# Fitting a helical minibinder to dihydrofolate reductase

How does a small protein cover an oily surface that has charges scattered around it? That is the problem posed by this site on dihydrofolate reductase from an unclassified Caudoviricetes virus. The target offers nonpolar and aromatic side chains, including Leu11, Phe132, Val134, Phe157 and Tyr160, alongside the charged Asp147, Glu150, Glu162 and Lys168.

Target sequence: MTIKLILCTDLYGGIGKNNSLPWGNAYPEDLQYFKEQTLNSNVIMGRKTFESLPFKYGLPNRSNIVITSQWRELGSAEYMNNGVFHVGESYVTRKMKVLGKSVPFEDNTWIIGGKSVYENLLPYVDEIHHSFIVDKTYDCDTFINCDLWEDDGNWYFADYKELSDKVKVQIYKRKKND

The starting binder has 65 residues and meets the site with two helices: NSLEVLLEFRREIQKDVRKNPGDDSPQAIRDRKALRRVERLIKLTIYLSLRRRLNRDDDDDDDDQ

This is the structural model for those sequences.
Amino acid sequence: MTIKLILCTDLYGGIGKNNSLPWGNAYPEDLQYFKEQTLNSNVIMGRKTFESLPFKYGLPNRSNIVITSQWRELGSAEYMNNGVFHVGESYVTRKMKVLGKSVPFEDNTWIIGGKSVYENLLPYVDEIHHSFIVDKTYDCDTFINCDLWEDDGNWYFADYKELSDKVKVQIYKRKKND
Amino acid sequence: NSLEVLLEFRREIQKDVRKNPGDDSPQAIRDRKALRRVERLIKLTIYLSLRRRLNRDDDDDDDDQ
Repeated sequence: MTIKLILCTDLYGGIGKNNSLPWGNAYPEDLQYFKEQTLNSNVIMGRKTFESLPFKYGLPNRSNIVITSQWRELGSAEYMNNGVFHVGESYVTRKMKVLGKSVPFEDNTWIIGGKSVYENLLPYVDEIHHSFIVDKTYDCDTFINCDLWEDDGNWYFADYKELSDKVKVQIYKRKKND
Repeated sequence: NSLEVLLEFRREIQKDVRKNPGDDSPQAIRDRKALRRVERLIKLTIYLSLRRRLNRDDDDDDDDQ
């Protein structure tokens, strides 16, 4: 059971503009990579990311878990709505110790954004897939601090993939404590 | 090709870094970090090119990208 994080940024670490992808659908190779990696897995996202999806009931063929404070209005720590799990962040962090046995899939769990979800859940992540858009600069209002794995001694560079001339993937893994 | 794209961006980022020496604004910090990233990507692109030449008999590259 492995907890993984997948994101796409420009070379400046930008991930968003006005709660949307600044580049839209310009990089279908990254969308295909994202699909291939996350299919038949648990996906964890923030409410704004969930609401930005073109899918009313979350990503198809994945177990969708949405972090939201709205559970407080219902008096429950978690609830299901149209096959989507809506939970508080503390519920997710407790479950991450036992993920695989307590979720529908024993496969990897993927953290898919946004900014606060990436940064708050990073301590639980074992593997990062970081796609870089390298052919253009985009005007972003939302950025990720990539030094948290690029410049951190607890992480090592594990692999590099070129999806195209325009999109490159770096894979980092957390060092094991022995 | 991938290397030409990366080298062109390195030149653009270098210009932006030179405009703001010693600046600690969020944009200036992002510029310096972007420069480090593009330098890493250039090295990796060169490494992968060399690795592919050494492993040329790999006929299954089209299976799992």

All structures and binding outcomes here are predicted by computation, not measured. Each design is compared with the parent sequence, meaning the best so far, and its mutations carry forward only if it improves on that parent.

## Design 1

What binding outcome should we expect from I13L?

Prediction: Likely comparable to the parent sequence. On the binder's first helix, Ile13 only grazes target Leu11 and Tyr12. Leucine settles against Tyr12, but contacts elsewhere come and go, leaving no net benefit.

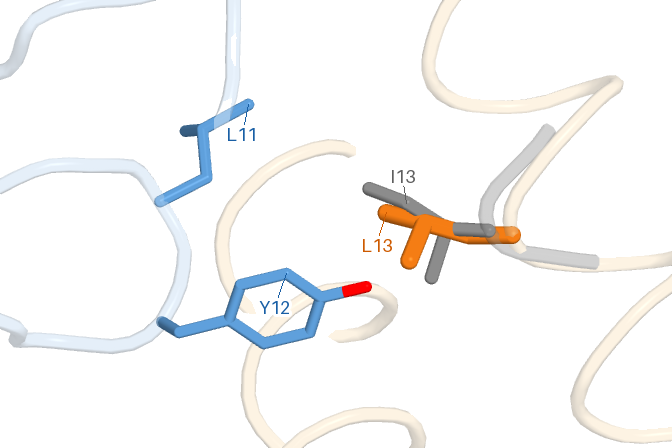
I13L beside target Leu11 and Tyr12, with the old side chain gray, the new one orange and target residues blue. Here and below, any dashes link polar atoms that lie close in one sampled model; the discussion ignores those that don't recur across predictions.

## Design 2

Could R37G + L41W give the binder a tighter hold?

Prediction: No, a looser hold is expected. On the parent's second helix, Arg37 forms a salt bridge with target Glu150, while Leu41 nestles against target Phe132, Tyr160, Lys168 and Gln170. The mutant cannot be placed reliably. Glycine may cost contacts and helix stability, or tryptophan may be too bulky.

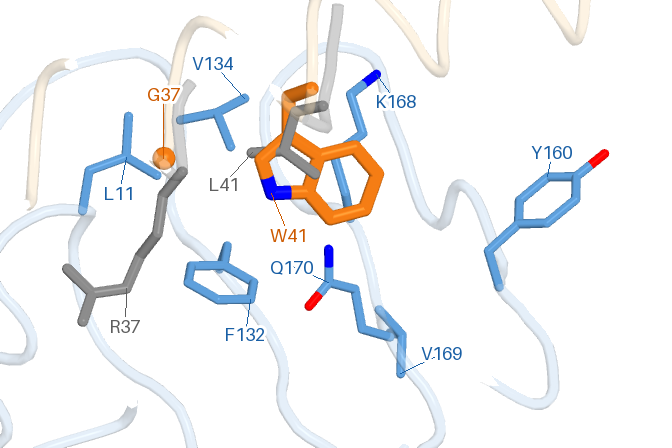
R37G + L41W with target residues including Leu11, Phe132 and Tyr160.

## Design 3

Should we prioritize R37H when choosing binders to make?

Prediction: There is no particular reason to, as modelled binding is about unchanged. Histidine gives up arginine's contacts with target Leu11 but still rests against Phe132 and Cys146, and a hydrogen bond to Glu150 replaces the salt bridge. That ion pair appears replaceable.

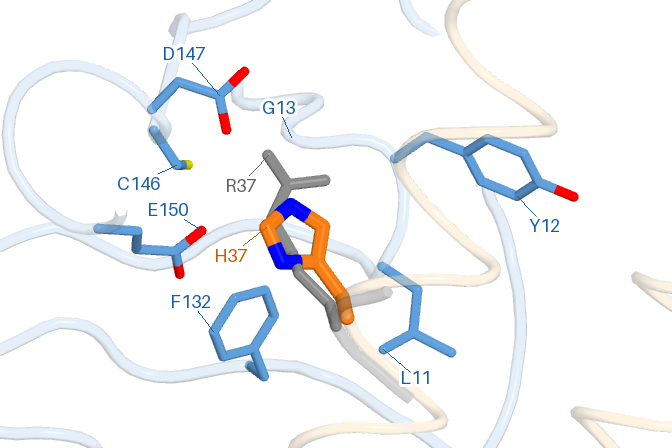
R37H near target Leu11, Phe132, Cys146 and Glu150.

## Design 4

How should D16H + L44F compare with the parent sequence?

Prediction: Binding is likely similar. Phenylalanine at binder position 44, on the second helix, meets the same target rings as leucine, Phe157 and Tyr160. On the first helix, position 16 loses only a glancing contact with target Tyr12.

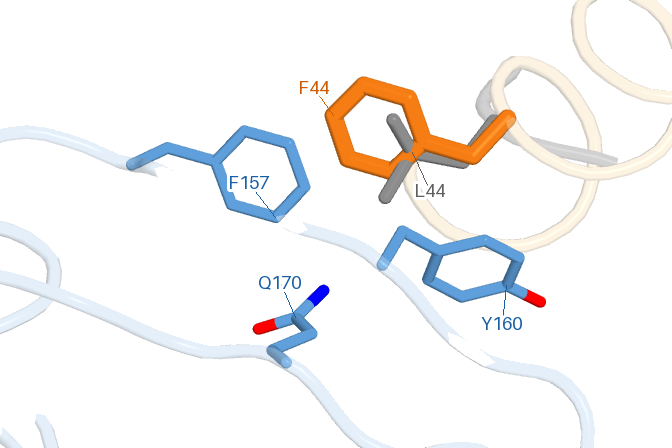
L44F with target Phe157, Tyr160 and Gln170.

## Design 5

Might R36Y + T45Y strengthen the grip?

Prediction: No, the computed grip stays similar. Binder position 36 loses its salt bridge to target Asp147, and position 45 trades a hydrogen bond with target Glu162 for packing. Binder Ser2 picks up a hydrogen bond to that glutamate, perhaps compensating in part.

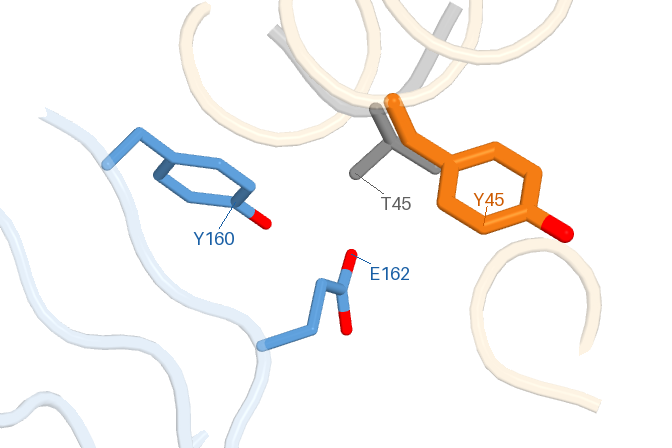
T45Y beside target Tyr160 and Glu162.

## Design 6

Does L41R deserve priority?

Prediction: No, predicted binding falls. Binder Leu41 lies against target Phe132 and Tyr160, close to Lys168. The arginine version has no trustworthy bound structure, but a plausible cause is the cost of pulling a charge out of water into a largely nonpolar patch.

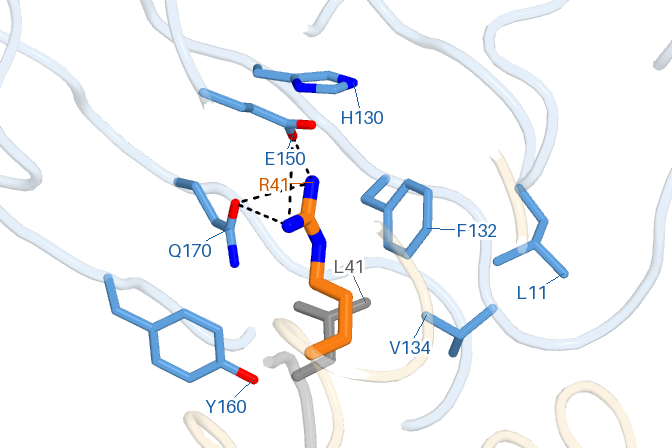
L41R with target residues including Phe132, Tyr160 and Gln170.

## Design 7

What should A34L + R37K do to binding?

Prediction: It is likely impaired. The binder's small Ala34 fits against target Leu11 and Tyr12, and its Arg37 hydrogen-bonds to the Leu11 backbone. Leucine could crowd the first site, or lysine could fail to reproduce arginine's bonding. With the new arrangement uncertain, we cannot blame either alone.

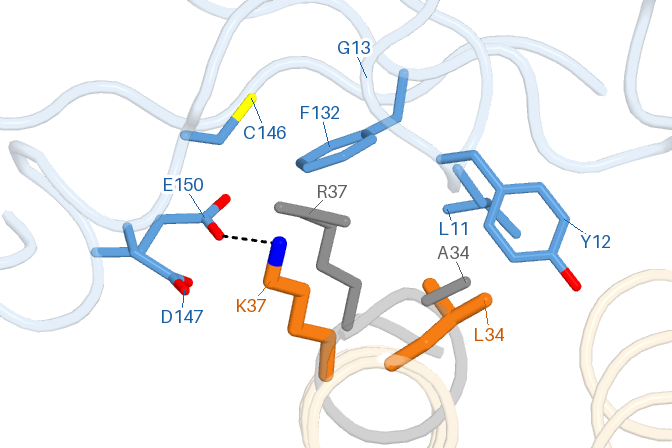
A34L + R37K near target Leu11, Tyr12, Phe132 and Glu150.

## Design 8

Could Q27D + L41R tighten the hold?

Prediction: No, the modelled hold loosens. Binder Gln27 only brushes target Tyr12, whereas Leu41 sits on the target's aromatic patch. No dependable new contacts emerge, but Design 6 shows that L41R alone is enough to do harm.

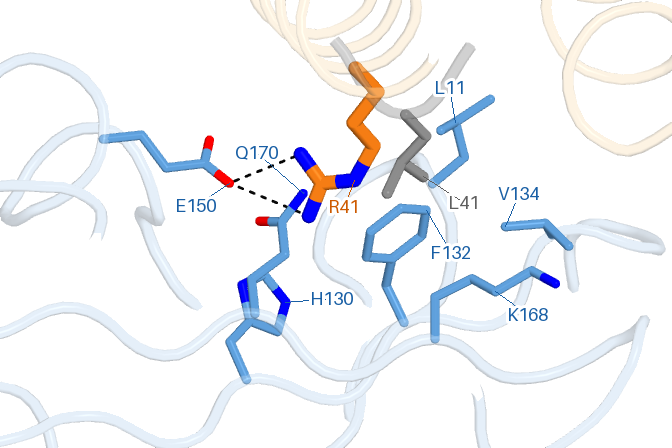
L41R near target Phe132, Val134, Lys168 and Gln170.

## Design 9

Should F9L + T45Y move up our list?

Prediction: Not especially, since expected binding hardly changes. On the binder's first helix, Leu9 keeps phenylalanine's contacts with target Leu11 and Val134 but loses Lys136. Binder Tyr45 again leans on target Glu162 without threonine's hydrogen bond. A ring at position 9 seems unnecessary.

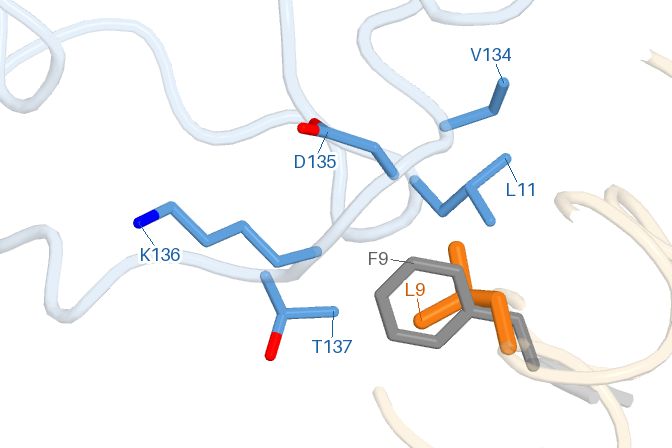
F9L with target Leu11, Val134 and Lys136.

## Design 10

Where should K19A stand against the parent sequence?

Prediction: Likely about level. Neither lysine nor alanine at this first-helix position makes lasting contact with the target, which probably explains why removing the charge matters so little.

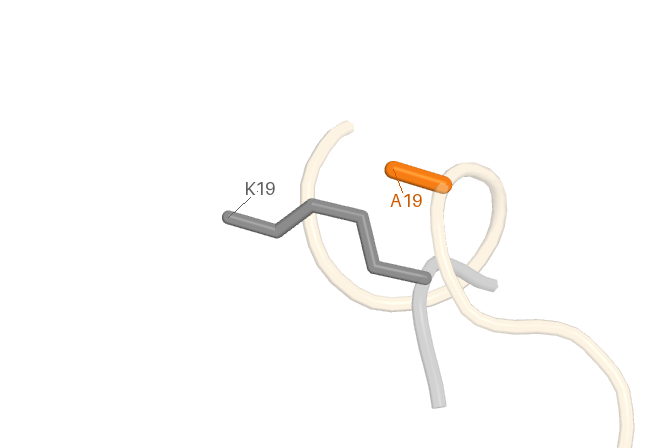
K19A, with no target residue near enough to draw.

## Design 11

Can A34T secure the binder more firmly?

Prediction: No, the predicted hold is much the same. Threonine touches target Leu11 and Tyr12 just as alanine does. A few packing contacts disappear elsewhere, but the position apparently accepts a modest increase in size.

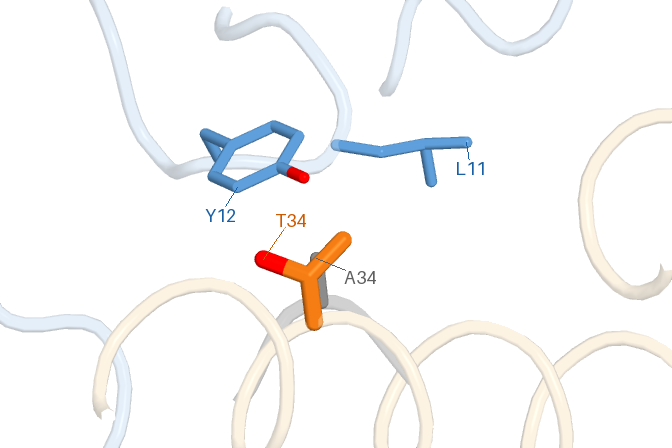
A34T beside target Leu11 and Tyr12.

## Design 12

Is N1M + L44K worth prioritizing?

Prediction: No, computed binding drops. The binder's terminal Asn1 hardly reaches target Asp165, while its Leu44 lies on target Phe157 and Tyr160. A charge beside those rings is the likelier culprit, although the mutations arrive together and the resulting complex is too uncertain to interpret.

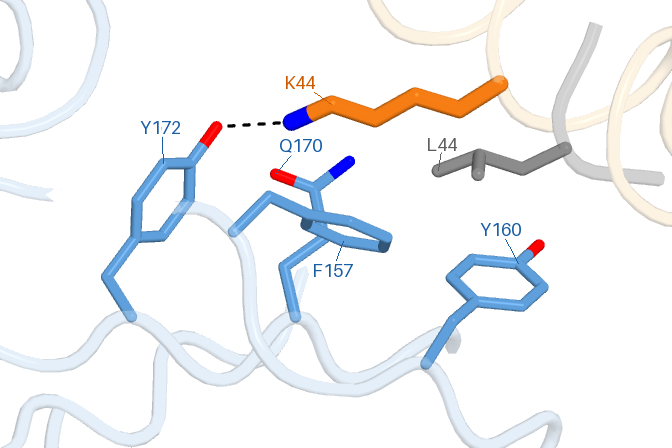
L44K with target Phe157, Tyr160, Gln170 and Tyr172.

## Design 13

What outcome do we expect for D16E + L41F?

Prediction: Likely comparable to the parent sequence. Binder Glu16 has no stable target partner. Binder Phe41 retains leucine's partners and also reaches target Leu11 and Val134. The patch seems to tolerate a larger hydrophobe, though the contacts do not explain why the extra packing brings no gain.

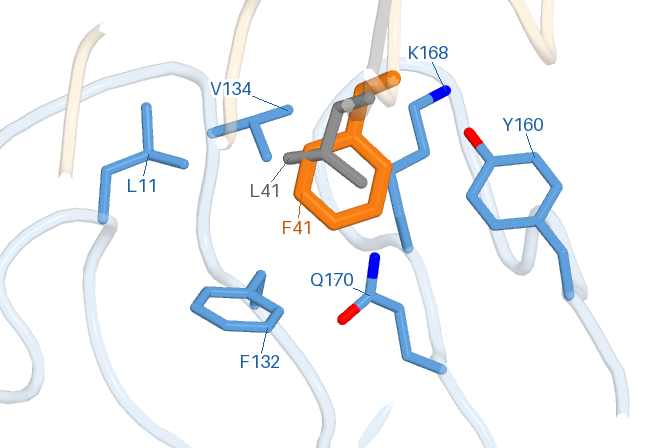
L41F among target Leu11, Phe132, Val134 and Tyr160.

## Design 14

Could L48I improve the hold?

Prediction: No, it is expected to stay similar. Farther along the binder's second helix, Leu48 contacts target Tyr160 and Glu162. Isoleucine keeps only Tyr160, suggesting that packing against the glutamate contributes little.

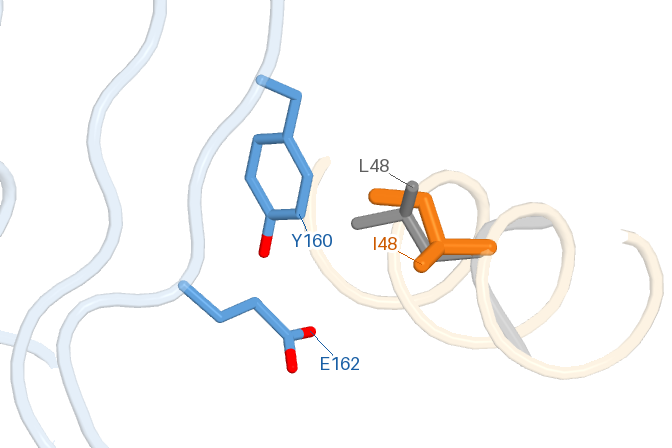
L48I beside target Tyr160 and Glu162.

## Design 15

Should we give priority to S2D + T45S?

Prediction: Yes, predicted binding rises. Binder Ser2 hydrogen-bonds to target Asp165 and Lys168. Aspartate instead makes a salt bridge with Lys168 and bonds to the Asp165 backbone, though it sits near the like charge of Glu162. Binder Ser45 preserves threonine's hydrogen bond to that glutamate, while binder Val5 and Leu6 gain packing. We cannot divide the credit, and both mutations enter the parent sequence.

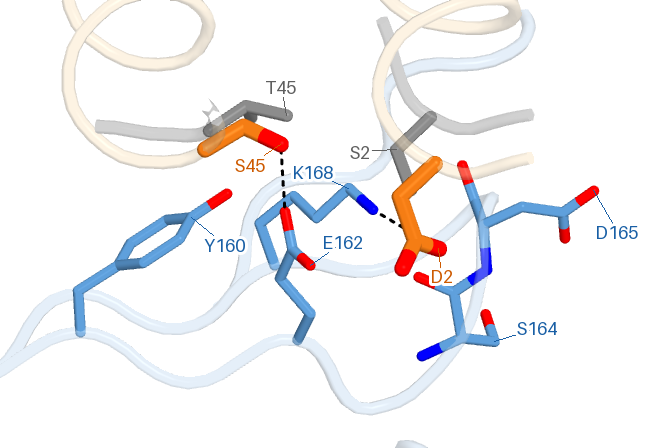
S2D + T45S with target Tyr160, Glu162, Asp165 and Lys168.

## Design 16

How should L44Q fare against this parent sequence?

Prediction: Binding is likely improved. Glutamine keeps leucine's packing against target Phe157, Tyr160 and Gln170 and adds a hydrogen bond to Gln170. Its neutral amide plausibly satisfies a polar neighbour without placing a charge beside the rings, as lysine would. L44Q carries forward.

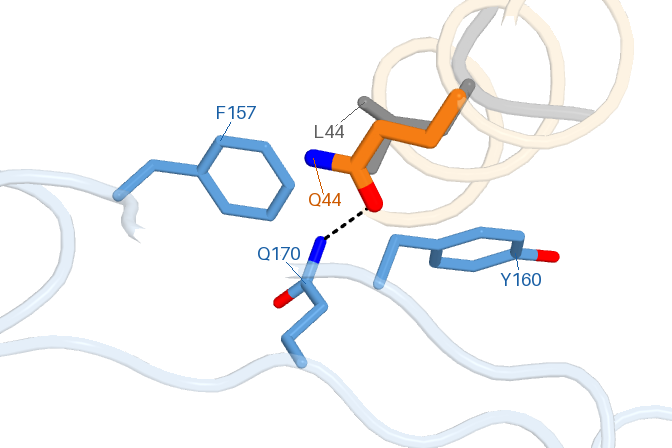
L44Q with target Phe157, Tyr160 and Gln170.

## Design 17

Could D2S + F9K give a tighter hold?

Prediction: Yes, the modelled hold is far tighter. Restoring binder Ser2 replaces the salt bridge with hydrogen bonds to target Glu162 and Lys168, and may relieve repulsion from Glu162. Binder Lys9 still lies against target Leu11, but exchanges phenylalanine's contacts with Val134 and Lys136 for a hydrogen bond to Thr137. Either mutation could drive the gain, and both are kept.

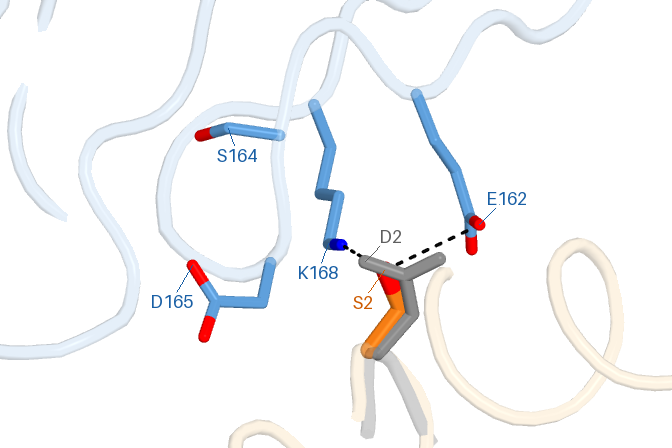
D2S near target Glu162, Ser164, Asp165 and Lys168.

## Design 18

Does K9A + L54A merit priority?

Prediction: Not particularly, as computed binding stays about the same. Binder Ala9 loses the bond to target Thr137 and merely skims Leu11 and Val134, while binder position 54 has no persistent contact either way. Lysine itself thus seems dispensable, so the preceding gain may owe more to restoring serine or removing phenylalanine.

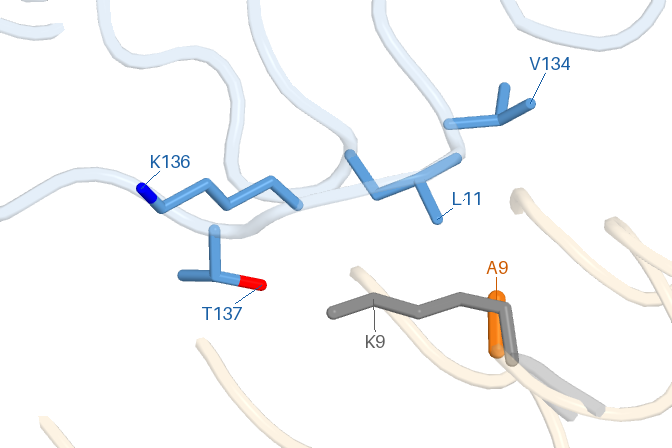
K9A with target Leu11, Val134, Lys136 and Thr137.

## What does this target want?

The best overall is Design 17, which differs from the start by F9K + L44Q + T45S and is predicted to bind far better.

Final sequence: NSLEVLLEKRREIQKDVRKNPGDDSPQAIRDRKALRRVERLIKQSIYLSLRRRLNRDDDDDDDDQ

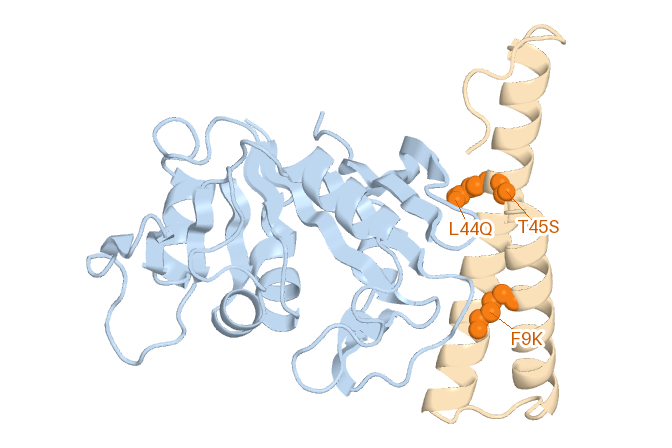
The final complex, with the target pale blue, the binder pale orange and the side chains changed by F9K + L44Q + T45S as orange spheres.

The predictions favor a nonpolar core on the binder's second helix. Position 41 suits leucine or phenylalanine against target Phe132 and Tyr160, and position 48 accepts leucine or isoleucine. Alanine or threonine at position 34, together with binder Val38, covers target Leu11.

Around that core, they favor well-placed polar groups. Glutamine at binder position 44, bonding to target Gln170, is the only improvement traced to a single mutation. Arginine or histidine at position 37 engages target Glu150, and the best design has serines at positions 2 and 45, both bonding to target Glu162. Binder position 9 needs no aromatic ring.

The clearest thing to avoid is arginine at position 41. Lysine at 44, R37G + L41W and A34L + R37K are also disfavored, though that evidence comes only from paired mutations. Simply enlarging the side chains on the target's aromatic patch brings no predicted benefit in these designs.